Side-chain substitutions in a nanobody modelled against Vibrio FlaI

A helical surface that mixes acidic, neutral polar and aliphatic side chains sets a binder competing tasks: it must cover nonpolar groups while leaving buried polar ones with hydrogen-bonding partners. The flagellar rod protein FlaI of Vibrio presents such a surface to a 119-residue nanobody. All structures and outcomes here express a prediction model's assessment of the interface, and none comes from an experiment.

Target sequence: MHLRSEFEQLLDVFCEVNHNMSDCLIQEEIDTEEITSLVDTREQLLQKLLQLISQNGQLASLDKWQNAIEETQAIAGLMQEKTNQIGLSLRKYQHGKRSVQQYRKFI

Starting nanobody: EVKLVESGGGLVQPGGSLRLSCAASGFTFRLYIMGWYRQTPGKQRDLVADILSKAFKTYGDSVKGRFTISRDNTKNTVYLQMNSLKPEDTAVYYCARTRRRGDPEGAYWGQGTQVTVSS

Folding the sequences together gives this model.
Amino acid sequence: MHLRSEFEQLLDVFCEVNHNMSDCLIQEEIDTEEITSLVDTREQLLQKLLQLISQNGQLASLDKWQNAIEETQAIAGLMQEKTNQIGLSLRKYQHGKRSVQQYRKFI
Amino acid sequence: EVKLVESGGGLVQPGGSLRLSCAASGFTFRLYIMGWYRQTPGKQRDLVADILSKAFKTYGDSVKGRFTISRDNTKNTVYLQMNSLKPEDTAVYYCARTRRRGDPEGAYWGQGTQVTVSS
Repeated sequence: MHLRSEFEQLLDVFCEVNHNMSDCLIQEEIDTEEITSLVDTREQLLQKLLQLISQNGQLASLDKWQNAIEETQAIAGLMQEKTNQIGLSLRKYQHGKRSVQQYRKFI
Repeated sequence: EVKLVESGGGLVQPGGSLRLSCAASGFTFRLYIMGWYRQTPGKQRDLVADILSKAFKTYGDSVKGRFTISRDNTKNTVYLQMNSLKPEDTAVYYCARTRRRGDPEGAYWGQGTQVTVSS
């Protein structure tokens, strides 16, 4: 129960970071400092979420987690389209994409 | 645009308590790591504590068990409850918005608030 509650709280923030990243990336001029900060926050959240899943694999079966994975992959695609505007921060987004991809095969 | 305003510092006797507050504006508060750092003259700013959520906190070793960081996302405010204060806790305390846990690189800072622990 505490593990699931902790997971759901962190997942809420993770999803909100994704939404703010999407909003940032659709702007005519992308705020590079903002997107870099959001990527950093998301990567740290992702590492903790994956740690919790390693303790209880059933957490990866939650609909909200599965939807968040799909959003993360869509954002990775959008970031790739905007590469010239985003600059050197792509390494961090590619790490998050690979980590999420590892867990996709368990759902 | 990012604005951080600390309050709650002061003079207190050893063993006493203080609660620091930091009001934040200019960004979507709940999405960012917020923290408290402290600095004594001639030294670098040291991590006291940081927080993204209840499940995502870091404490400096010297303050574990005595200090508690918390945040209220409806008030855009981060708090530091300081109990069992010691003279070595005397410093200027800075509110920060940081990119990574325990890492002040790229941080936005408040003006600082003085905490003095003395007889």

Numbering runs sequentially along each chain and follows no antibody scheme. Each variant is made from, and compared with, the best design so far, called the template. Substitutions are always in the nanobody's binding loops, CDR1 to CDR3.

The binder bearing p.Leu31Phe and p.Phe56Leu is predicted to hold the target far less well than the starting template. Originally, Leu31 in CDR1 lies against target Glu16, Val17, Asn20 and Leu38, and Phe56 in CDR2 against target Leu10 and Gln44. The variant cannot be placed reliably, and the effects of enlarging one side chain and shrinking the other cannot be separated.

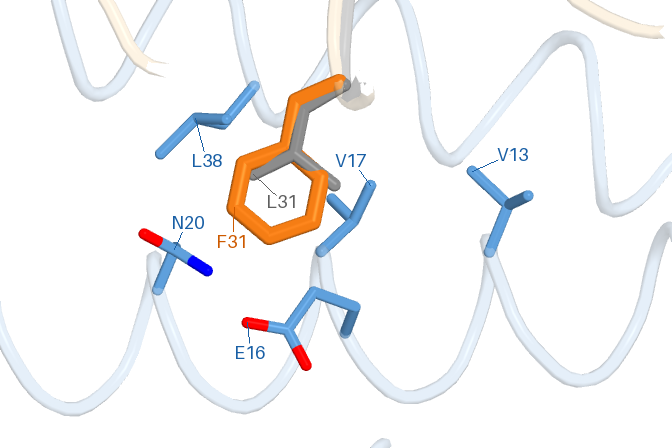
The p.Leu31Phe site is overlaid on the template's pose, with the old side chain gray, the new one orange, and target Val13, Glu16, Val17, Asn20 and Leu38 blue. These views use one predicted model apiece and draw its polar contacts as dashes; the text counts only contacts that most of the models share.

Predicted affinity for the variant with p.Tyr32Phe and p.Leu52Phe rises sharply, and it becomes the template. In CDR1, Tyr32 rests on target Ser37, whereas Phe32, lacking the hydroxyl, also meets Glu33 and Glu34. In CDR2, position 52 leaves target Leu45 for Val13, Val17 and Thr41, whose methyl groups plausibly suit an aromatic ring. The binder shifts, its Thr28 and Leu31 backbone gaining hydrogen bonds to target Glu34 and Ser37, respectively, while its Arg30 loses a salt bridge to target Glu16. Neither substitution can be credited alone.

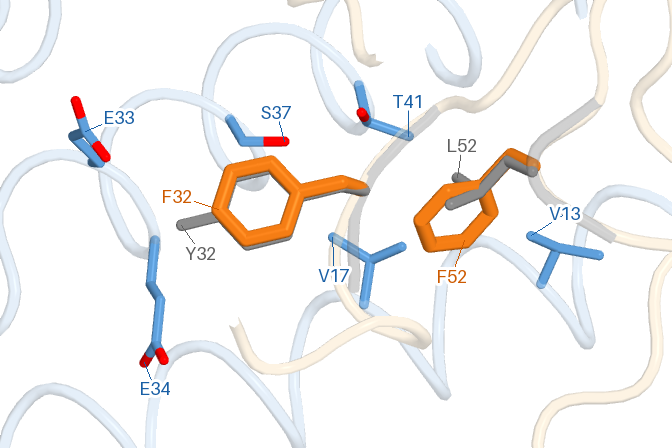
The p.Tyr32Phe and p.Leu52Phe sites appear with target Val13, Val17, Glu33, Glu34, Ser37 and Thr41, the earlier binder overlaid on the variant's pose.

The variant with p.Phe32His and p.Ala55Val seems, in the model, to bind less strongly than the template. His32 hydrogen-bonds to target Ser37 but gives up the phenyl ring's packing on Glu33, Glu34 and Ser37. Binder position 55 in CDR2 touches target Gln9 either way, so the smaller, more polar ring is the likelier cause, though it is not isolated.

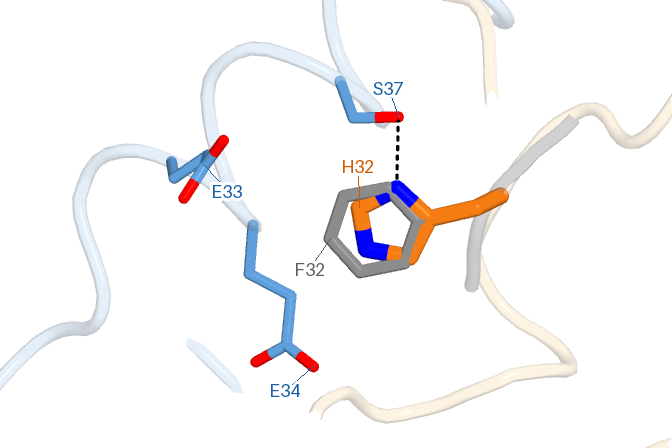
The p.Phe32His site is shown with target Glu33, Glu34 and Ser37.

With p.Lys54Pro and p.Phe56Leu, the binder is expected to attach far more weakly. The template's Lys54 has no stable target partner, while its Phe56 sits among target Leu10, Thr41, Gln44 and Leu45. No dependable pose emerges for the variant. Proline may distort CDR2, leucine may underfill the ring's place, or both.

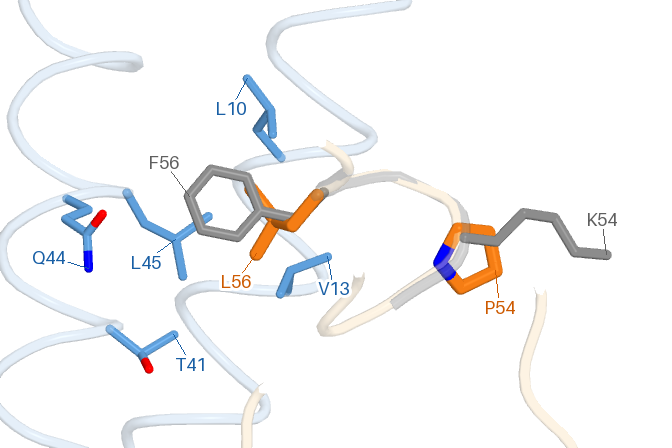
The p.Phe56Leu and p.Lys54Pro sites are overlaid on the template's pose near target Leu10, Val13, Thr41, Gln44 and Leu45.

Computed affinity for the p.Arg99Tyr variant falls steeply. Arg99 in CDR3 forms a salt bridge with target Asp40. The neutral tyrosine instead hydrogen-bonds to target Gln9 and lies against Gln9 and Val13, with the nanobody docked differently. This suggests that the charge pair helps set the binder's orientation.

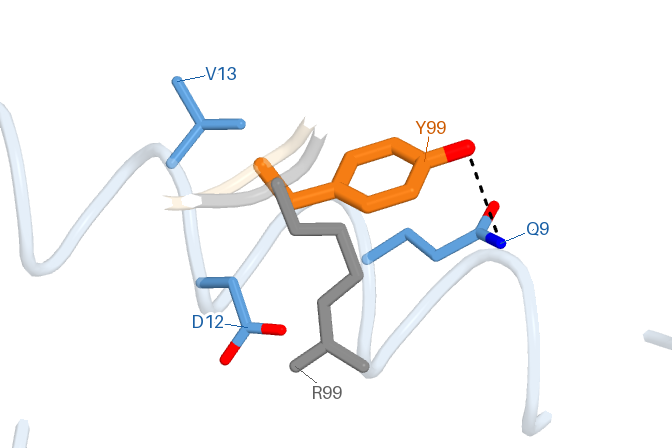
The p.Arg99Tyr site appears with target Gln9, Asp12 and Val13, the earlier binder overlaid on the variant's pose.

The p.Arg30His variant appears, by prediction, to bind far less strongly than the template. Arg30 in CDR1 hydrogen-bonds to target Asn20, and with histidine the binder's placement becomes uncertain. The shorter, mostly uncharged side chain may be unable to reproduce arginine's reach.

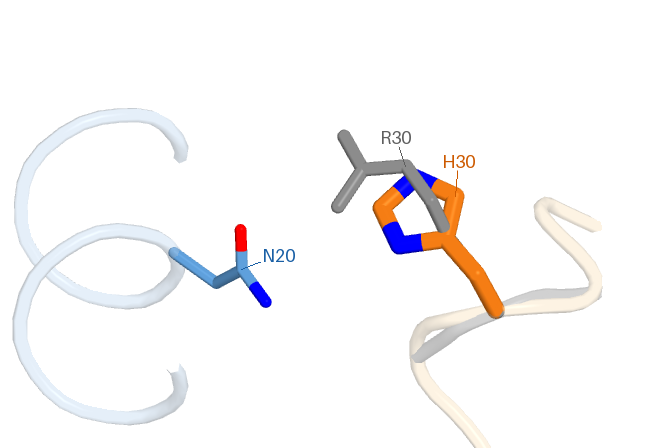
The p.Arg30His site is overlaid on the template's pose beside target Asn20.

The binder carrying p.Ala55Val and p.Phe56Leu is predicted to grip the target far less well. The template's Ala55 touches target Gln9, next to the Leu10 covered by binder Phe56, but the variant's contacts are too uncertain to read. Valine keeps the Gln9 contact in an earlier variant, which points tentatively to the missing ring.

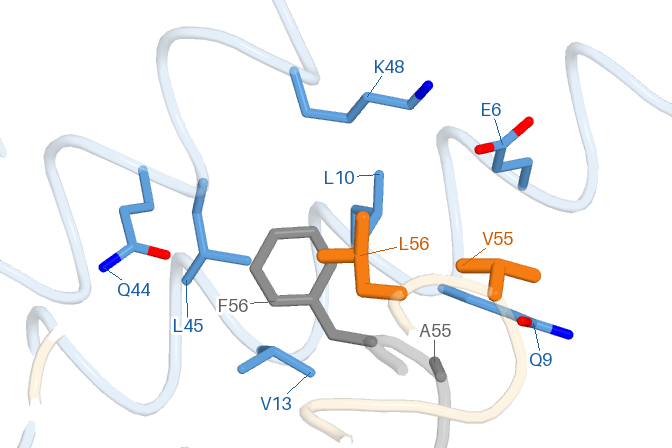
The p.Phe56Leu and p.Ala55Val sites are shown with target Glu6, Gln9, Leu10, Val13, Gln44, Leu45 and Lys48.

Modelled affinity with p.Phe52Leu and p.Phe56Leu drops greatly. Leu52 keeps target Thr41 but trades Val13 and Val17 for Leu45, while Leu56 leaves the ring's partners and meets only target Lys48. The pose shifts, and CDR1 regains its starting contacts with target Glu16 and Val17 while losing hydrogen bonds to Glu34 and Ser37. The CDR2 rings together therefore seem to influence where the neighbouring loop sits.

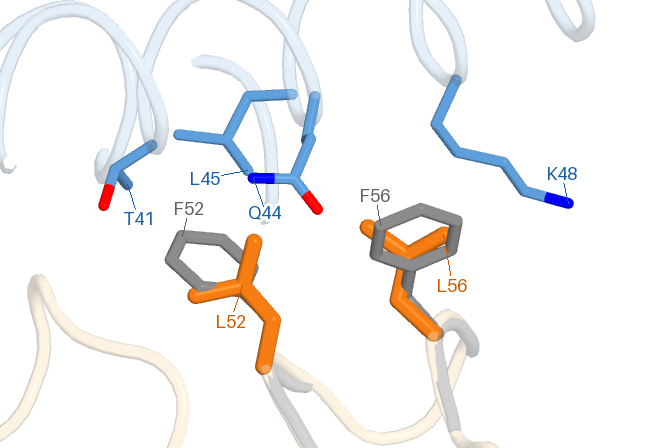
The p.Phe56Leu and p.Phe52Leu sites appear with target Thr41, Gln44, Leu45 and Lys48, the earlier binder overlaid on the variant's pose.

The variant with p.Thr28Tyr and p.Ile33Gln looks far weaker than the template in predicted binding. In the template's CDR1, Thr28 hydrogen-bonds to target Glu34, and Ile33 only grazes target Ser37, Thr41 and Gln44. The model settles on no trustworthy arrangement for the variant. Tyrosine may be too long to preserve the hydrogen bond, or glutamine may unsettle the loop.

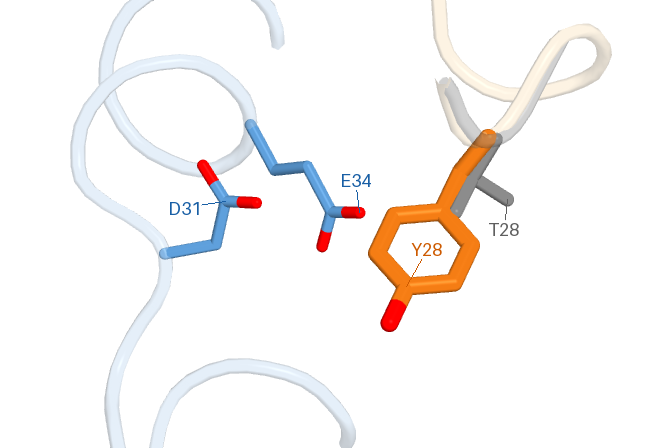
The p.Thr28Tyr site is overlaid on the template's pose near target Asp31 and Glu34.

The binder bearing p.Phe32Trp is expected to hold the target less well. Tryptophan covers the same target residues, Glu33, Glu34 and Ser37, but the backbone of binder Leu31 loses its hydrogen bond to Ser37. Binder Arg99 also comes near the similarly charged target Lys92. The larger ring probably disturbs the fit without finding new partners.

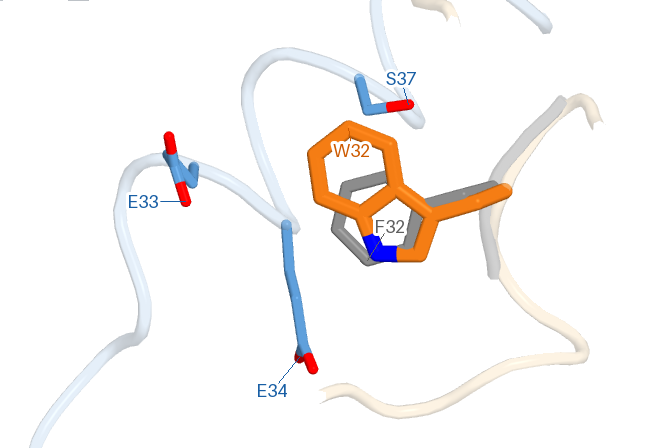
The p.Phe32Trp site is shown with target Glu33, Glu34 and Ser37.

Predicted affinity for the p.Leu31Ser variant goes up, and the substitution is carried forward. Leucine lies against target Asn20, Glu34 and Leu38, with a backbone hydrogen bond to Ser37. Serine keeps only the Glu34 and Leu38 packing but adds a hydrogen bond to Glu34. Nearby, binder Thr28 settles against target Glu34, and binder Arg30 gains a salt bridge to target Asp23. A small hydroxyl-bearing residue apparently suits the acidic neighbour and lets CDR1 seat more closely.

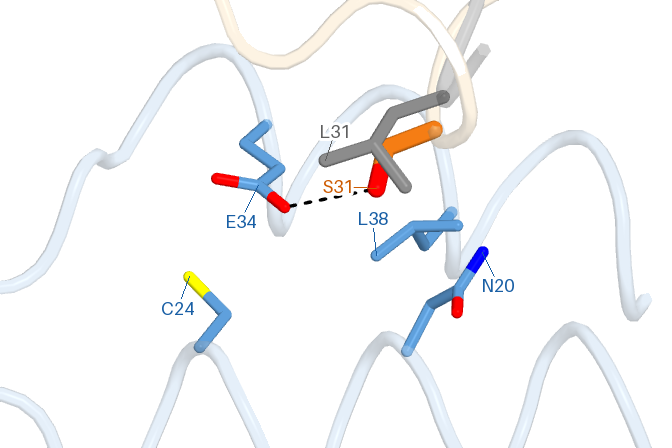
The p.Leu31Ser site is shown with target Asn20, Cys24, Glu34 and Leu38.

The p.Tyr108Lys variant seems, as modelled, to bind about as strongly as the template, which is retained. Tyr108 in CDR3 hydrogen-bonds to target Glu33, whereas lysine makes only glancing contact despite its complementary charge. That hydrogen bond may contribute little.

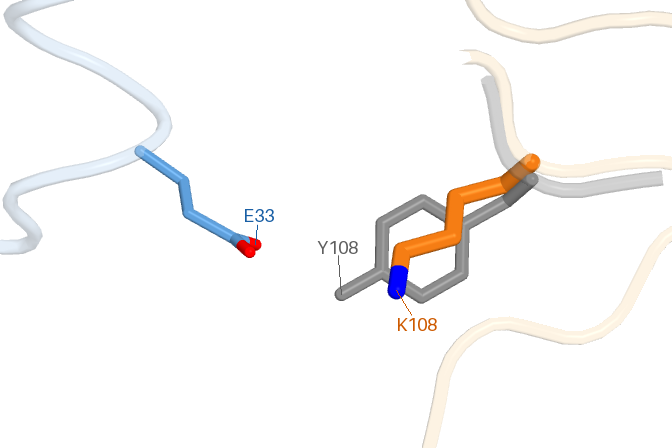
The p.Tyr108Lys site is shown beside target Glu33.

With p.Ser31Lys, the binder is predicted to attach less well. Lysine replaces serine's hydrogen bond to target Glu34 with a salt bridge and extends its packing to Asn20 and Cys24. However, binder Thr28 no longer rests against Glu34, and binder Arg30 loses its hydrogen bond to Asn20. The long side chain seems to cost its neighbours more than it gains.

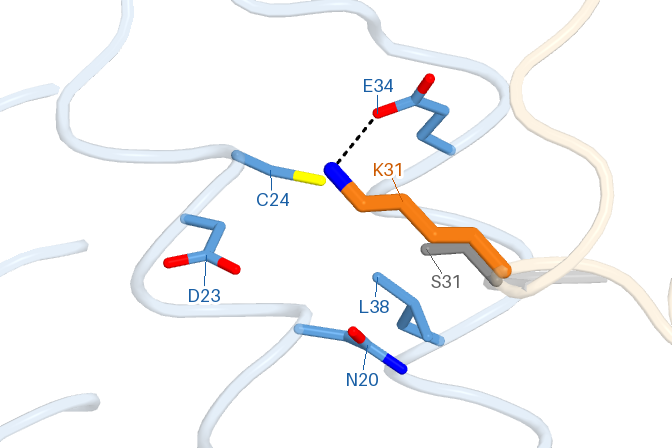
The p.Ser31Lys site is shown with target Asn20, Asp23, Cys24, Glu34 and Leu38.

Computed affinity with p.Arg30Lys and p.Ser31Phe goes far down. The template's Arg30 engages target Asn20 and Asp23, and its Ser31 bonds to target Glu34, but the variant has no reliable docking. Lysine keeps the charge without arginine's hydrogen-bonding geometry, and phenylalanine replaces a hydroxyl with bulk. Either could be responsible.

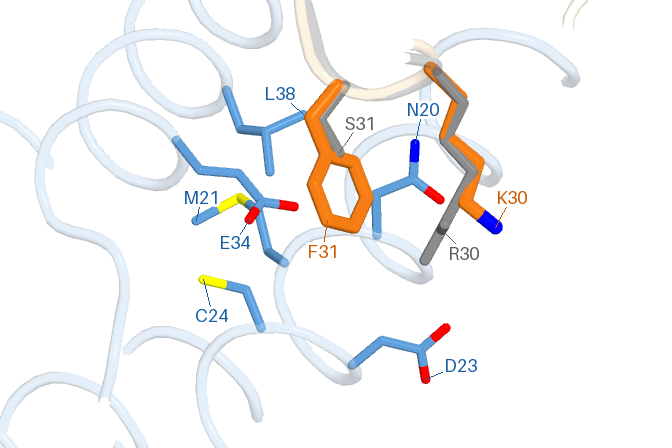
The p.Ser31Phe and p.Arg30Lys sites are overlaid on the template's pose near target Asn20, Met21, Asp23, Cys24, Glu34 and Leu38.

The p.Arg100Lys variant appears to roughly match the template in predicted binding and is not adopted. Arg100 in CDR3 lies along target Asp40 and Gln44 and forms a salt bridge with Asp40. Lysine keeps only the Asp40 packing, so this salt bridge looks dispensable.

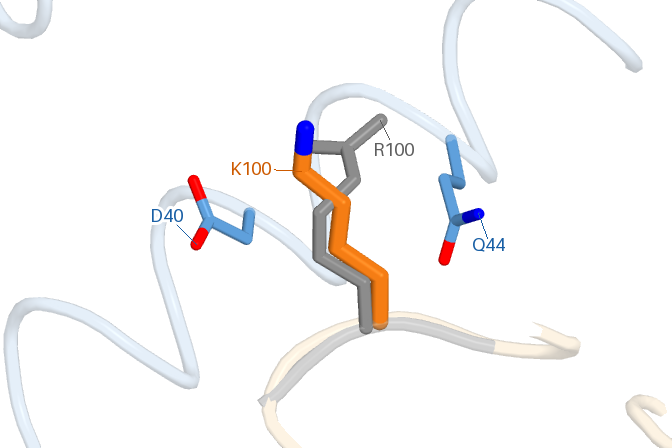
The p.Arg100Lys site is shown with target Asp40 and Gln44.

The binder carrying p.Ser31Ile and p.Arg100Asn is expected to hold the target far less well. Ile31 touches target Asn20, Glu34 and Leu38 without serine's hydrogen bond, and Asn100 bonds to target Gln44 but leaves Asp40. The binder also loses Thr28 packing on target Glu34, Phe32 packing on target Glu33, and the Arg30 salt bridge to target Asp23. These losses fit crowding at position 31, although the shorter, neutral residue at 100 may share the blame.

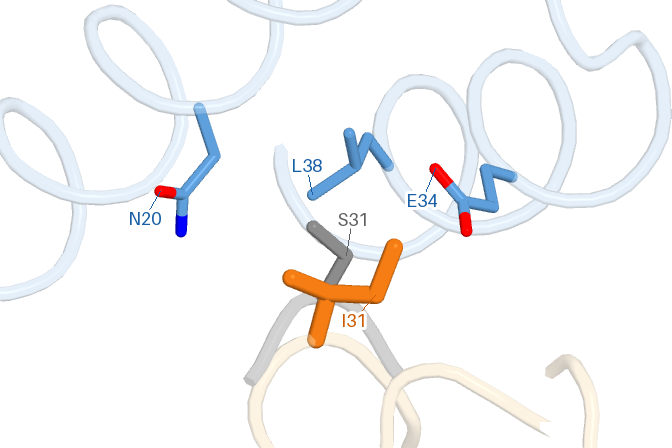
The p.Ser31Ile site is shown with target Asn20, Glu34 and Leu38.

Predicted affinity for the p.Arg101Leu variant rises, making it the template. This CDR3 position bonds to target Gln44 through its backbone in both designs, so its own contacts do not explain the gain. Elsewhere, binder Arg99 adds packing on target Ser37 and a main-chain hydrogen bond with Thr41, and the backbone of binder Arg30 bonds to target Asn20. Binder Arg100 loses its salt bridge to target Asp40. The loops may simply settle more favorably.

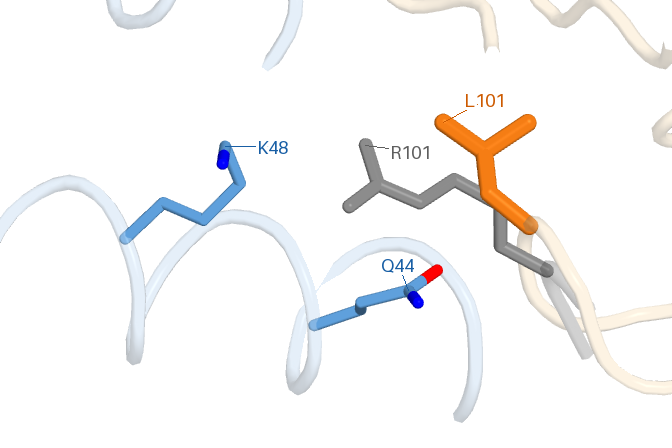
The p.Arg101Leu site is shown with target Gln44 and Lys48.

The best design overall combines p.Leu31Ser, p.Tyr32Phe, p.Leu52Phe and p.Arg101Leu. Its interface is modelled with confidence, and it is predicted to bind far better than the starting nanobody.

Final sequence: EVKLVESGGGLVQPGGSLRLSCAASGFTFRSFIMGWYRQTPGKQRDLVADIFSKAFKTYGDSVKGRFTISRDNTKNTVYLQMNSLKPEDTAVYYCARTRRLGDPEGAYWGQGTQVTVSS

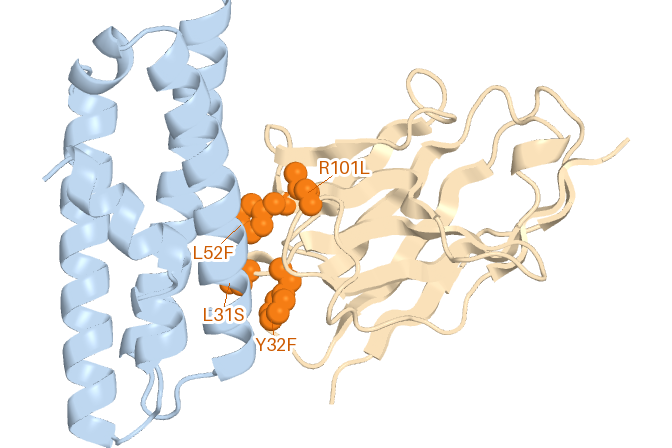
The whole final complex shows the target in pale blue and the binder in pale orange, with side chains that differ from the start as orange spheres.

Against this target, the predictions favor phenylalanines at binder positions 52 and 56, covering the largely nonpolar patch of target Leu10, Val13, Val17, Thr41 and Leu45. Every variant with Leu56 fares far worse, though each carries another substitution too. In CDR1, they favor Thr28 and a small, polar Ser31 bonding to target Glu34, Arg30 reaching target Asn20 and Asp23, and Phe32 lying over target Glu33, Glu34 and Ser37. In CDR3, they favor Arg99 paired with target Asp40, and leucine over arginine at 101. Binder Arg97 pairs with target Glu33 but is untested, and positions 100 and 108 each tolerate lysine. The changes to avoid, by these predictions, are added bulk at binder position 31, a larger or probably a more polar ring at 32, loss of the CDR2 rings, and replacement of Arg30 by histidine or Arg99 by tyrosine.